User: The target is a DUF302 domain-containing protein from unclassified Candidatus Rokubacteria, possibly just one domain of it, and the binder is a nanobody.

Target sequence: MLFRSEESSRSLSVEEVYRTTVERIEEAAEEASAPDWDGYGGLPVTSPTIAQAFALVALLPSALPAPDVSAHPDGELAFEWDLGPRRLLTVSVNDAGRLSYAALMGHTRLYGSEHLLDALPEPITLALRKLFAAQA

Starting design: EVQLQASGGGLVQPGGSLRLSCAASGIDVRGSLMSWYRQAPGKQREVVATINIFGTTYYQDSVEGRFTISRDMAKNTVYLQMNSLKPEDTAVYFCNAIMVGGTFEAYWGQGTQVTVSS

In silico complex, binder last:
């Protein structure tokens, strides 16, 4: 191995990103596994929510970095891509597969809620393209 | 074309067992997130069991200890073994597959009816 910085600039494989994201889901869910996990009556993240989170992540396009993952007091899991000022996408998911999303793309804001059924909702796909397009 | 063929449903008495099968073509179960969902009349579709590409399984609390999801890679098939069935397990069961790798699509099988009744 001649130079680590060259290796760190390569895109991770699809499986490596997926594994990282699954690990982050599991860590967030473990931290939020008990009733009152946040000290303010936070609801636990249940296995159905974890399954829906896996489904969301499996539908993401290739070549994205693994998102930050956190639990919310309502028992949802939230996924965040923070690319700097005014460049943010957050998606949260509940046990029924309802997604809530918010994006900041420069001066444009996008908000919504949709069920995860056959595909990633188009507003989320659009936000991802706009946020990551400078990398193509 | 991806196809998921769910089968194995039926009428069974409480305490009985059934094994559901989901035969996949056009998609490799090894590289896919595989799940069983169910939907009772008037209720929302809910995830019952999931097995990820690493073989880790997750179950809804109401079925944990009674249901087992598994894969047969040689047959490209996913199973749901359902033991100690209860009337509240009555539903249409659907298999679901998502190929890890950015396909942007979830694939659904046709439902198979499970009825648990005296």

How does it sit?

Expert: It lies across a mostly helical surface. Its CDR2 loop meets target Glu15, Tyr18, Arg19 and Glu26, while CDR1 and the framework cover a patch around target Pro48, Ala51, Phe54 and Ala55. CDR3 reaches target Ala58 through Pro61 and the loop bearing Asp118. Numbering is sequential along each chain, with no antibody scheme. All structures and binding effects here are computed, not measured in a laboratory.

User: Call the best design so far the baseline, and make each mutant from it. What do the binder swaps Phe54→Pro and Tyr59→Asp do in CDR2?

Expert: Predicted binding is much weaker, with no reliable pose. Binder Phe54 rests against target Glu15, Tyr18 and Arg19, while Tyr59 grazes target Ser47. Proline could distort the loop and aspartate adds a charge, but their effects cannot be separated.

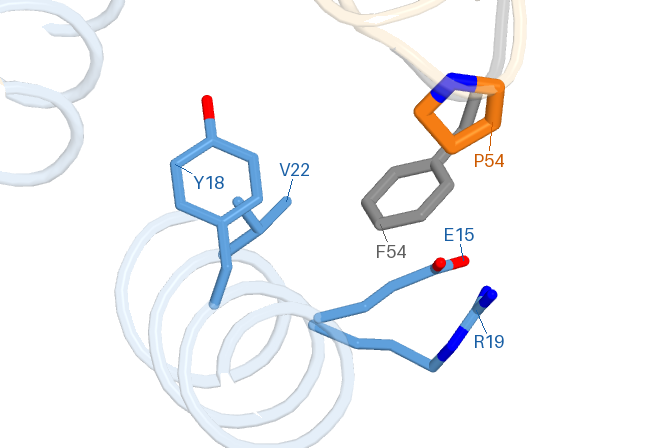
Phe54→Pro overlaid on the baseline pose near target Glu15, Tyr18 and Arg19, with the old side chain gray, the new one orange and target residues blue. Dashes in these pictures mark polar contacts in a single prediction; the text counts only contacts that most of the models share.

User: What about Asn52→Arg with Phe54→Trp?

Expert: This mutant comes out far behind in the prediction and has no dependable placement. Binder Asn52 only brushes target Val22 and Phe54. Both replacements are bulkier, so either might crowd CDR2 against the target's helices.

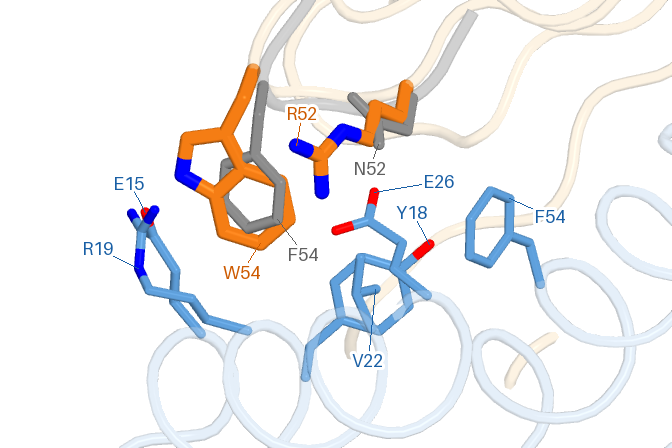
Asn52→Arg and Phe54→Trp overlaid on the baseline pose near target Tyr18, Arg19, Val22 and Phe54.

User: And Ile98→Val with Gly102→Arg, in CDR3?

Expert: The predicted effect is strongly negative, leaving the pose uncertain. Binder Ile98 fits against target Ala55, Ala58 and Leu59, whereas Gly102 makes no lasting contact. Valine may underfill that hydrophobic patch, or the loop may need glycine's flexibility.

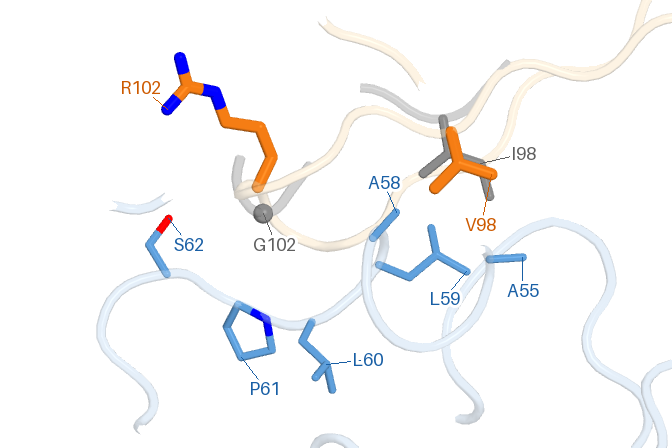
Ile98→Val and Gly102→Arg overlaid on the baseline pose near target Ala55, Ala58, Leu59 and Pro61.

User: How does Gly101→Arg fare alone?

Expert: It is expected to reduce affinity sharply, and no convincing complex emerges. Binder Gly101 skims target Val14, Ala58 and Ser62. A long, charged side chain probably has too little room there.

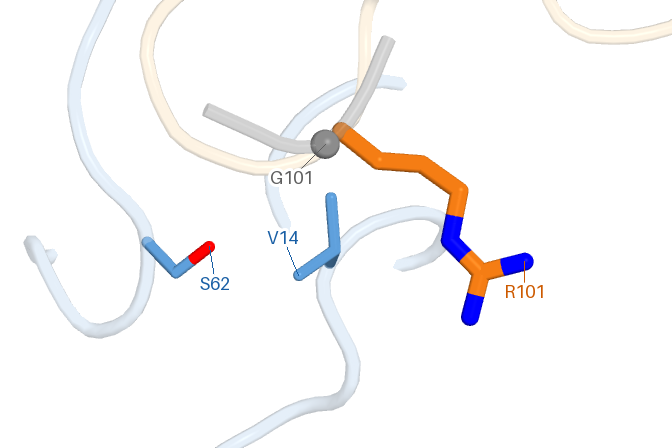
Gly101→Arg overlaid on the baseline pose near target Val14 and Ser62.

User: What happens with Phe54→Tyr?

Expert: Predicted binding is stronger, and this mutant becomes the baseline. The ring stays against target Tyr18 and Arg19 but trades Glu15 for Val22, and binder Thr50 now meets target Ala51. Tyrosine keeps the aromatic surface and adds a polar tip, which may suit a site ringed by charges. No hydrogen bond from that tip appears, so a subtle reseating could be the cause.

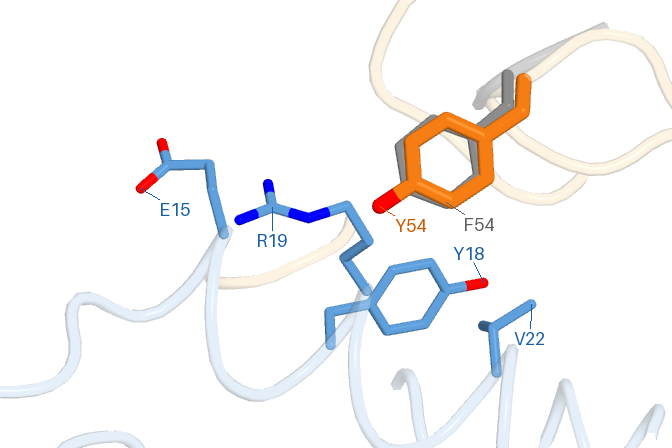
Phe54→Tyr with target Glu15, Tyr18, Arg19 and Val22.

User: What about Ile98→Leu together with Ala106→Arg?

Expert: The pair falls far behind in the prediction, without a trustworthy pose. Binder Ala106 lies against target Asp118, and their backbones share a hydrogen bond. Arginine might attract that aspartate yet disturb the close fit, or leucine's different branching might sit poorly on target Ala55, Ala58 and Leu59.

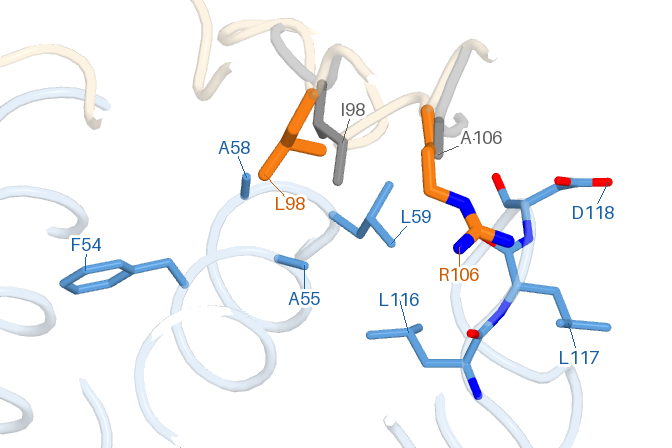
Ile98→Leu and Ala106→Arg overlaid on the baseline pose near target Ala55, Ala58, Leu59 and Asp118.

User: And Ile53→Gly in CDR2?

Expert: Predicted binding is far weaker, and the nanobody finds no settled position. Binder Ile53 leans on the ring of target Tyr18. Glycine removes that hydrophobic surface and loosens the backbone, both plausible reasons for the loss.

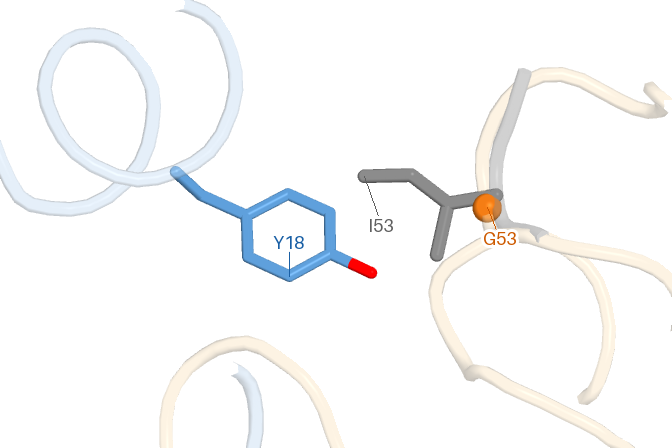
Ile53→Gly overlaid on the baseline pose near target Tyr18.

User: What does Thr50→Asp do?

Expert: It is expected to reduce affinity greatly, with no credible pose remaining. Binder Thr50 sits against target Ala51. Aspartate would probably bury a charge beside a methyl group that cannot compensate for the water it loses.

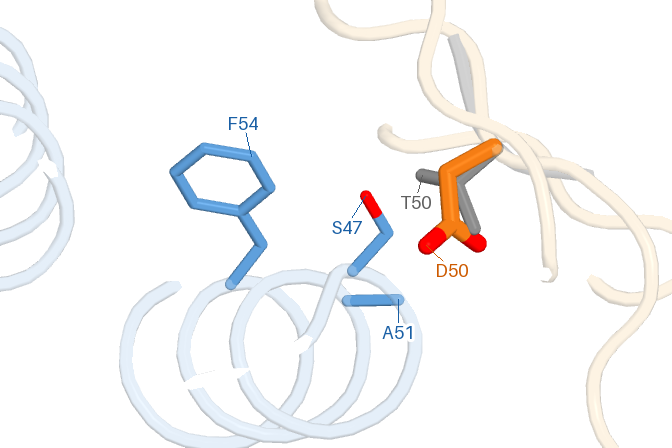
Thr50→Asp overlaid on the baseline pose near target Ser47, Ala51 and Phe54.

User: How about Gly101→Phe?

Expert: The predicted effect is negative. Where glycine only grazes target Val14 and Ala58, the ring presses on target Val14, Glu15 and Tyr18. However, the baseline's hydrogen bond from the binder Tyr59 backbone to target Ser47 disappears. The bulk may shift the whole nanobody, so added contact need not mean a better fit.

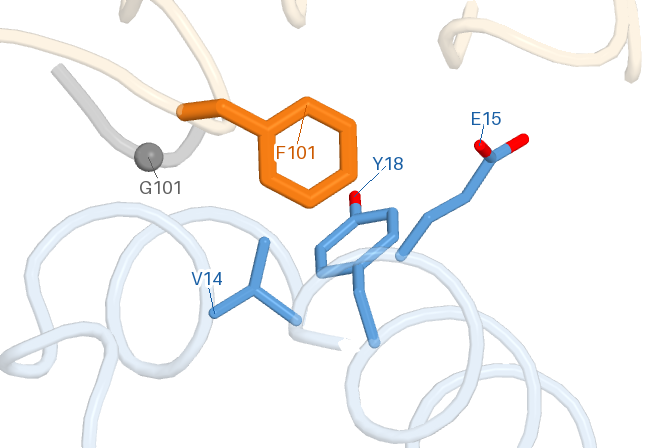
Gly101→Phe with target Val14, Glu15 and Tyr18.

User: What about Phe104→Arg with Glu105→Arg, both in CDR3?

Expert: This pair is expected to enhance affinity, and it joins Tyr54 in the baseline. Binder Arg104 keeps phenylalanine's contacts with target Leu60 and Pro61 and adds Leu59, since arginine's long stem can pack on nonpolar groups. Position 105 only skims target Leu59 and Asp118, before and after. Removing a negative charge near Asp118 may help, but no salt bridge appears and neither swap can take the credit alone.

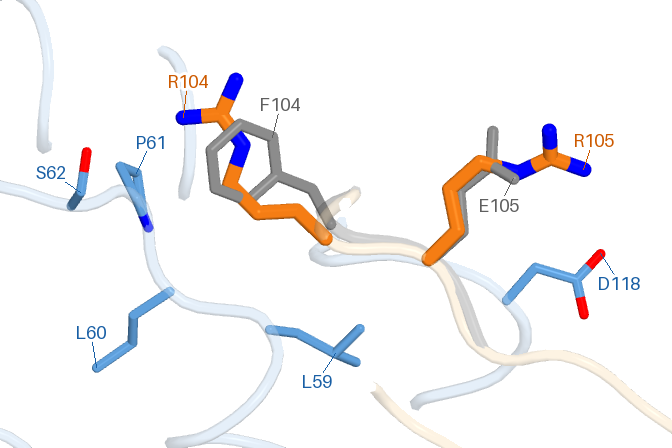
Phe104→Arg and Glu105→Arg with target Leu59, Leu60, Pro61 and Asp118.

User: And Tyr54→Glu with Tyr59→Ser?

Expert: Predicted binding is about the same, so the baseline stays. Binder Glu54 gives up the ring's packing and sits near the like charge of target Glu26, while Arg104 loses target Leu59. In possible compensation, binder Asn52 now hydrogen-bonds to and rests on target Tyr18. Binder Ser59 keeps the bond to target Ser47, which uses the binder's backbone and so needs no ring.

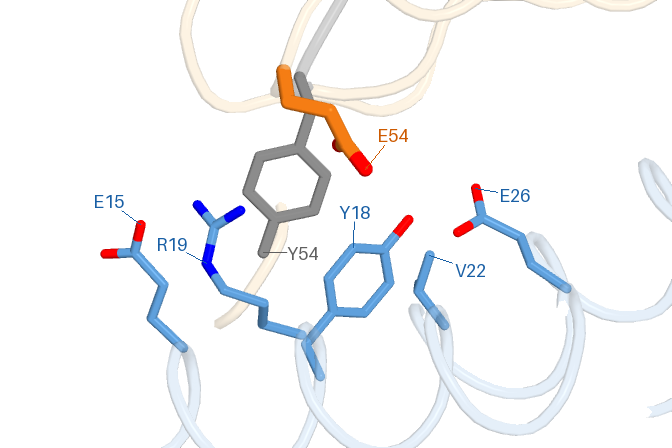
Tyr54→Glu with target Tyr18, Arg19, Val22 and Glu26.

User: What does Arg104→Lys do?

Expert: It comes out level in the prediction and is not kept. Lysine, also long and positive, stays on target Leu60 and Pro61. It loses target Leu59 but hydrogen-bonds to the backbone of Leu60, apparently an even trade.

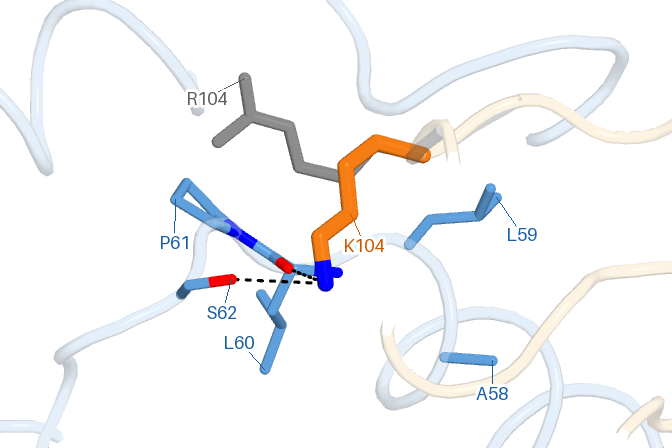
Arg104→Lys with target Leu59, Leu60 and Pro61.

User: How does Ile98→His fare?

Expert: The predicted effect is neutral, and Ile98 stays. Histidine covers the same target residues, Ala55, Ala58 and Leu59. This site thus seems to accept a somewhat polar ring, a reason not to blame the earlier valine and leucine results on position 98 alone.

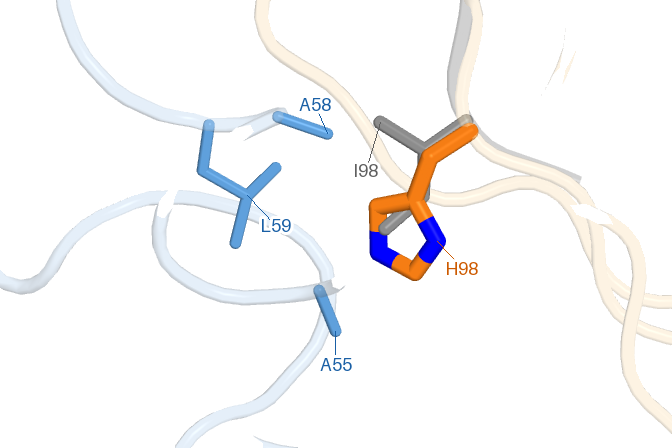
Ile98→His with target Ala55, Ala58 and Leu59.

User: What about Arg104→Met with Ala106→Leu?

Expert: Predicted binding is weaker. Methionine holds on to target Pro61 but lets go of Leu59 and Leu60. Binder Leu106 picks up target Leu59 and preserves the backbone bond to Asp118. Losing the polar group at 104 or putting hydrophobic bulk beside the aspartate could each be responsible.

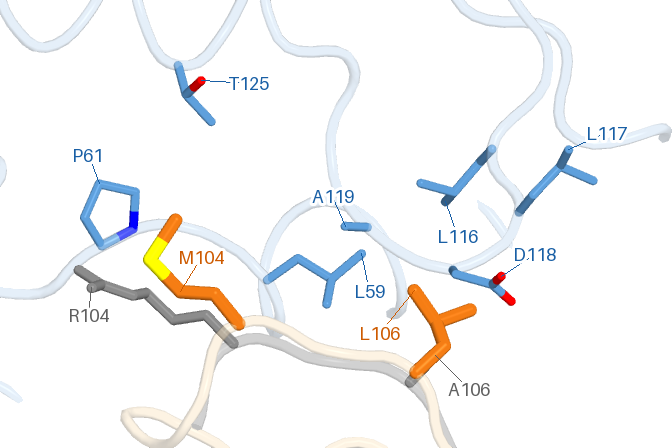
Arg104→Met and Ala106→Leu with target Leu59, Pro61 and Asp118.

User: And Gly101→Ala with Arg105→Phe?

Expert: Affinity is expected to hold steady, and neither swap is carried forward. Binder Ala101 settles against target Val14, and Phe105 against target Asp118, where their predecessors make only glancing contact. A methyl group apparently fits at 101, and a positive charge at 105 looks dispensable.

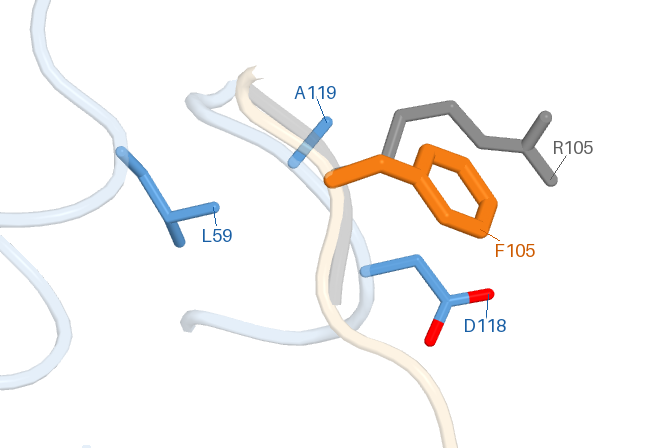
Arg105→Phe with target Leu59, Asp118 and Ala119.

User: What happens with Tyr54→Lys and Val100→Gly?

Expert: The predicted effect is heavily negative, and no firm pose is found. Binder Tyr54 and Val100 both rest on target Tyr18, so these swaps may strip its cover from two sides. Lysine might also repel target Arg19. The earlier glutamate mutant manages without the ring at 54, so its loss alone is unlikely to explain this.

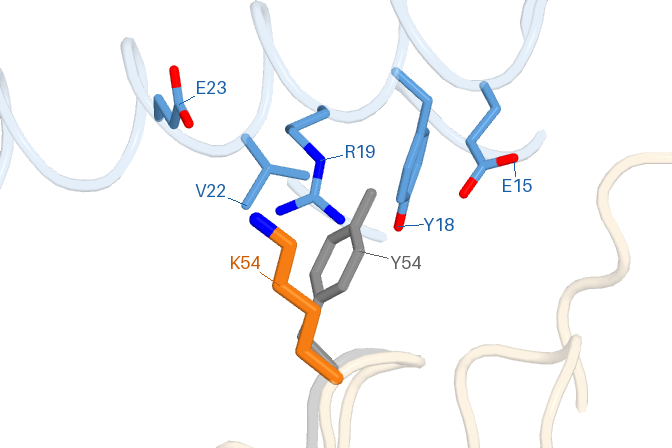
Tyr54→Lys overlaid on the baseline pose near target Tyr18, Arg19 and Val22.

User: How about Thr56→Ser with Arg104→Asn?

Expert: The prediction puts it even with the baseline, which is unchanged. Binder Ser56 brushes target Glu26, where threonine has no consistent contact. Asn104 abandons the packing on target Leu59 through Pro61 and merely grazes Leu59, Asp118 and Ala119, and the binder Tyr59 bond to target Ser47 goes too. The contacts do not explain why this costs so little.

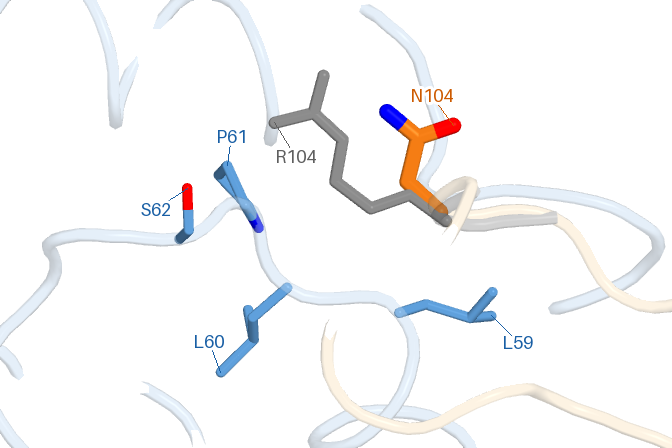
Arg104→Asn with target Leu59, Leu60 and Pro61.

User: And Leu33→Met, in CDR1?

Expert: This mutant comes out behind in the prediction. Methionine keeps leucine's contacts with target Phe54 and Ala55 and also reaches Ala51. The contacts give no clear reason, though a more flexible side chain may cost more to fix in place.

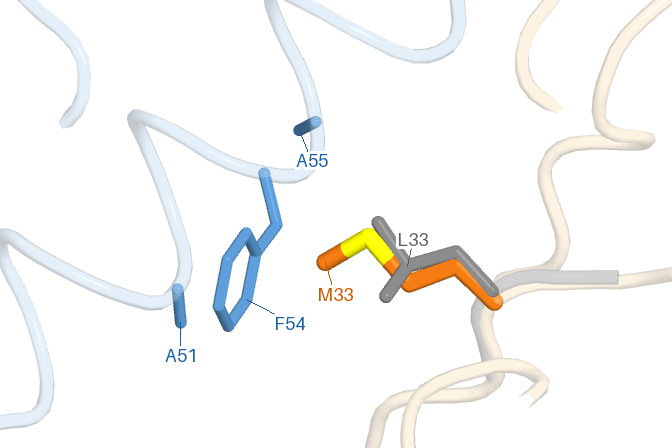
Leu33→Met with target Ala51, Phe54 and Ala55.

User: Which design is best overall?

Expert: The one carrying Phe54→Tyr, Phe104→Arg and Glu105→Arg. Its predicted binding is much stronger than the starting design's, and its interface is modelled with confidence.

Final design: EVQLQASGGGLVQPGGSLRLSCAASGIDVRGSLMSWYRQAPGKQREVVATINIYGTTYYQDSVEGRFTISRDMAKNTVYLQMNSLKPEDTAVYFCNAIMVGGTRRAYWGQGTQVTVSS

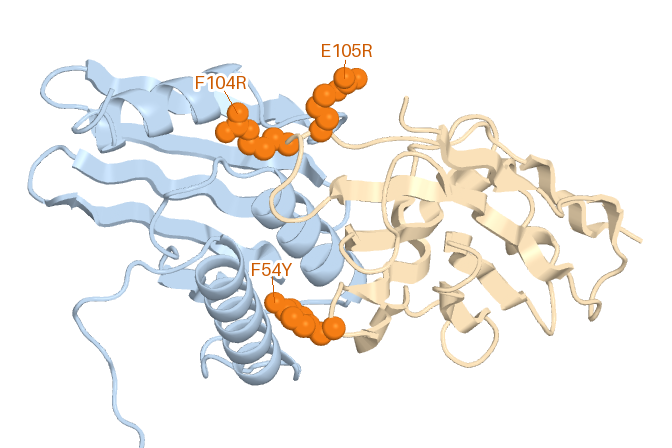
The whole final complex, with the target pale blue, the binder pale orange and side chains that differ from the start as orange spheres.

User: What does this target want from a binder?

Expert: The predictions favor close nonpolar cover of its helices. Binder Ile53, Tyr54 and Val100 surround target Tyr18, with tyrosine preferred over phenylalanine at 54. Binder Leu33, Thr50 and Ile98 cover the patch from target Ala51 to Leu59, where leucine beats methionine at 33 and histidine can stand in at 98.

Several anchors are never swapped, so their role is inferred from the model. Binder Val47 and Gln60 rest on target Pro48. Binder Tyr58 lies on target Ile50 and Phe54 and hydrogen-bonds to Glu26, while Trp108 bonds to target Asp118, as does the backbone of the small Ala106.

Near target Leu59 through Pro61 and Asp118, the predictions favor arginines at binder 104 and 105 over the original phenylalanine and glutamate. Neither charge seems essential, since lysine or asparagine at 104 and phenylalanine at 105 appear in mutants that hold level. Position 101 is best kept small, as glycine or alanine. The clearest things to avoid, by these predictions, are bulk at 101, aspartate at 50 and glycine at 53.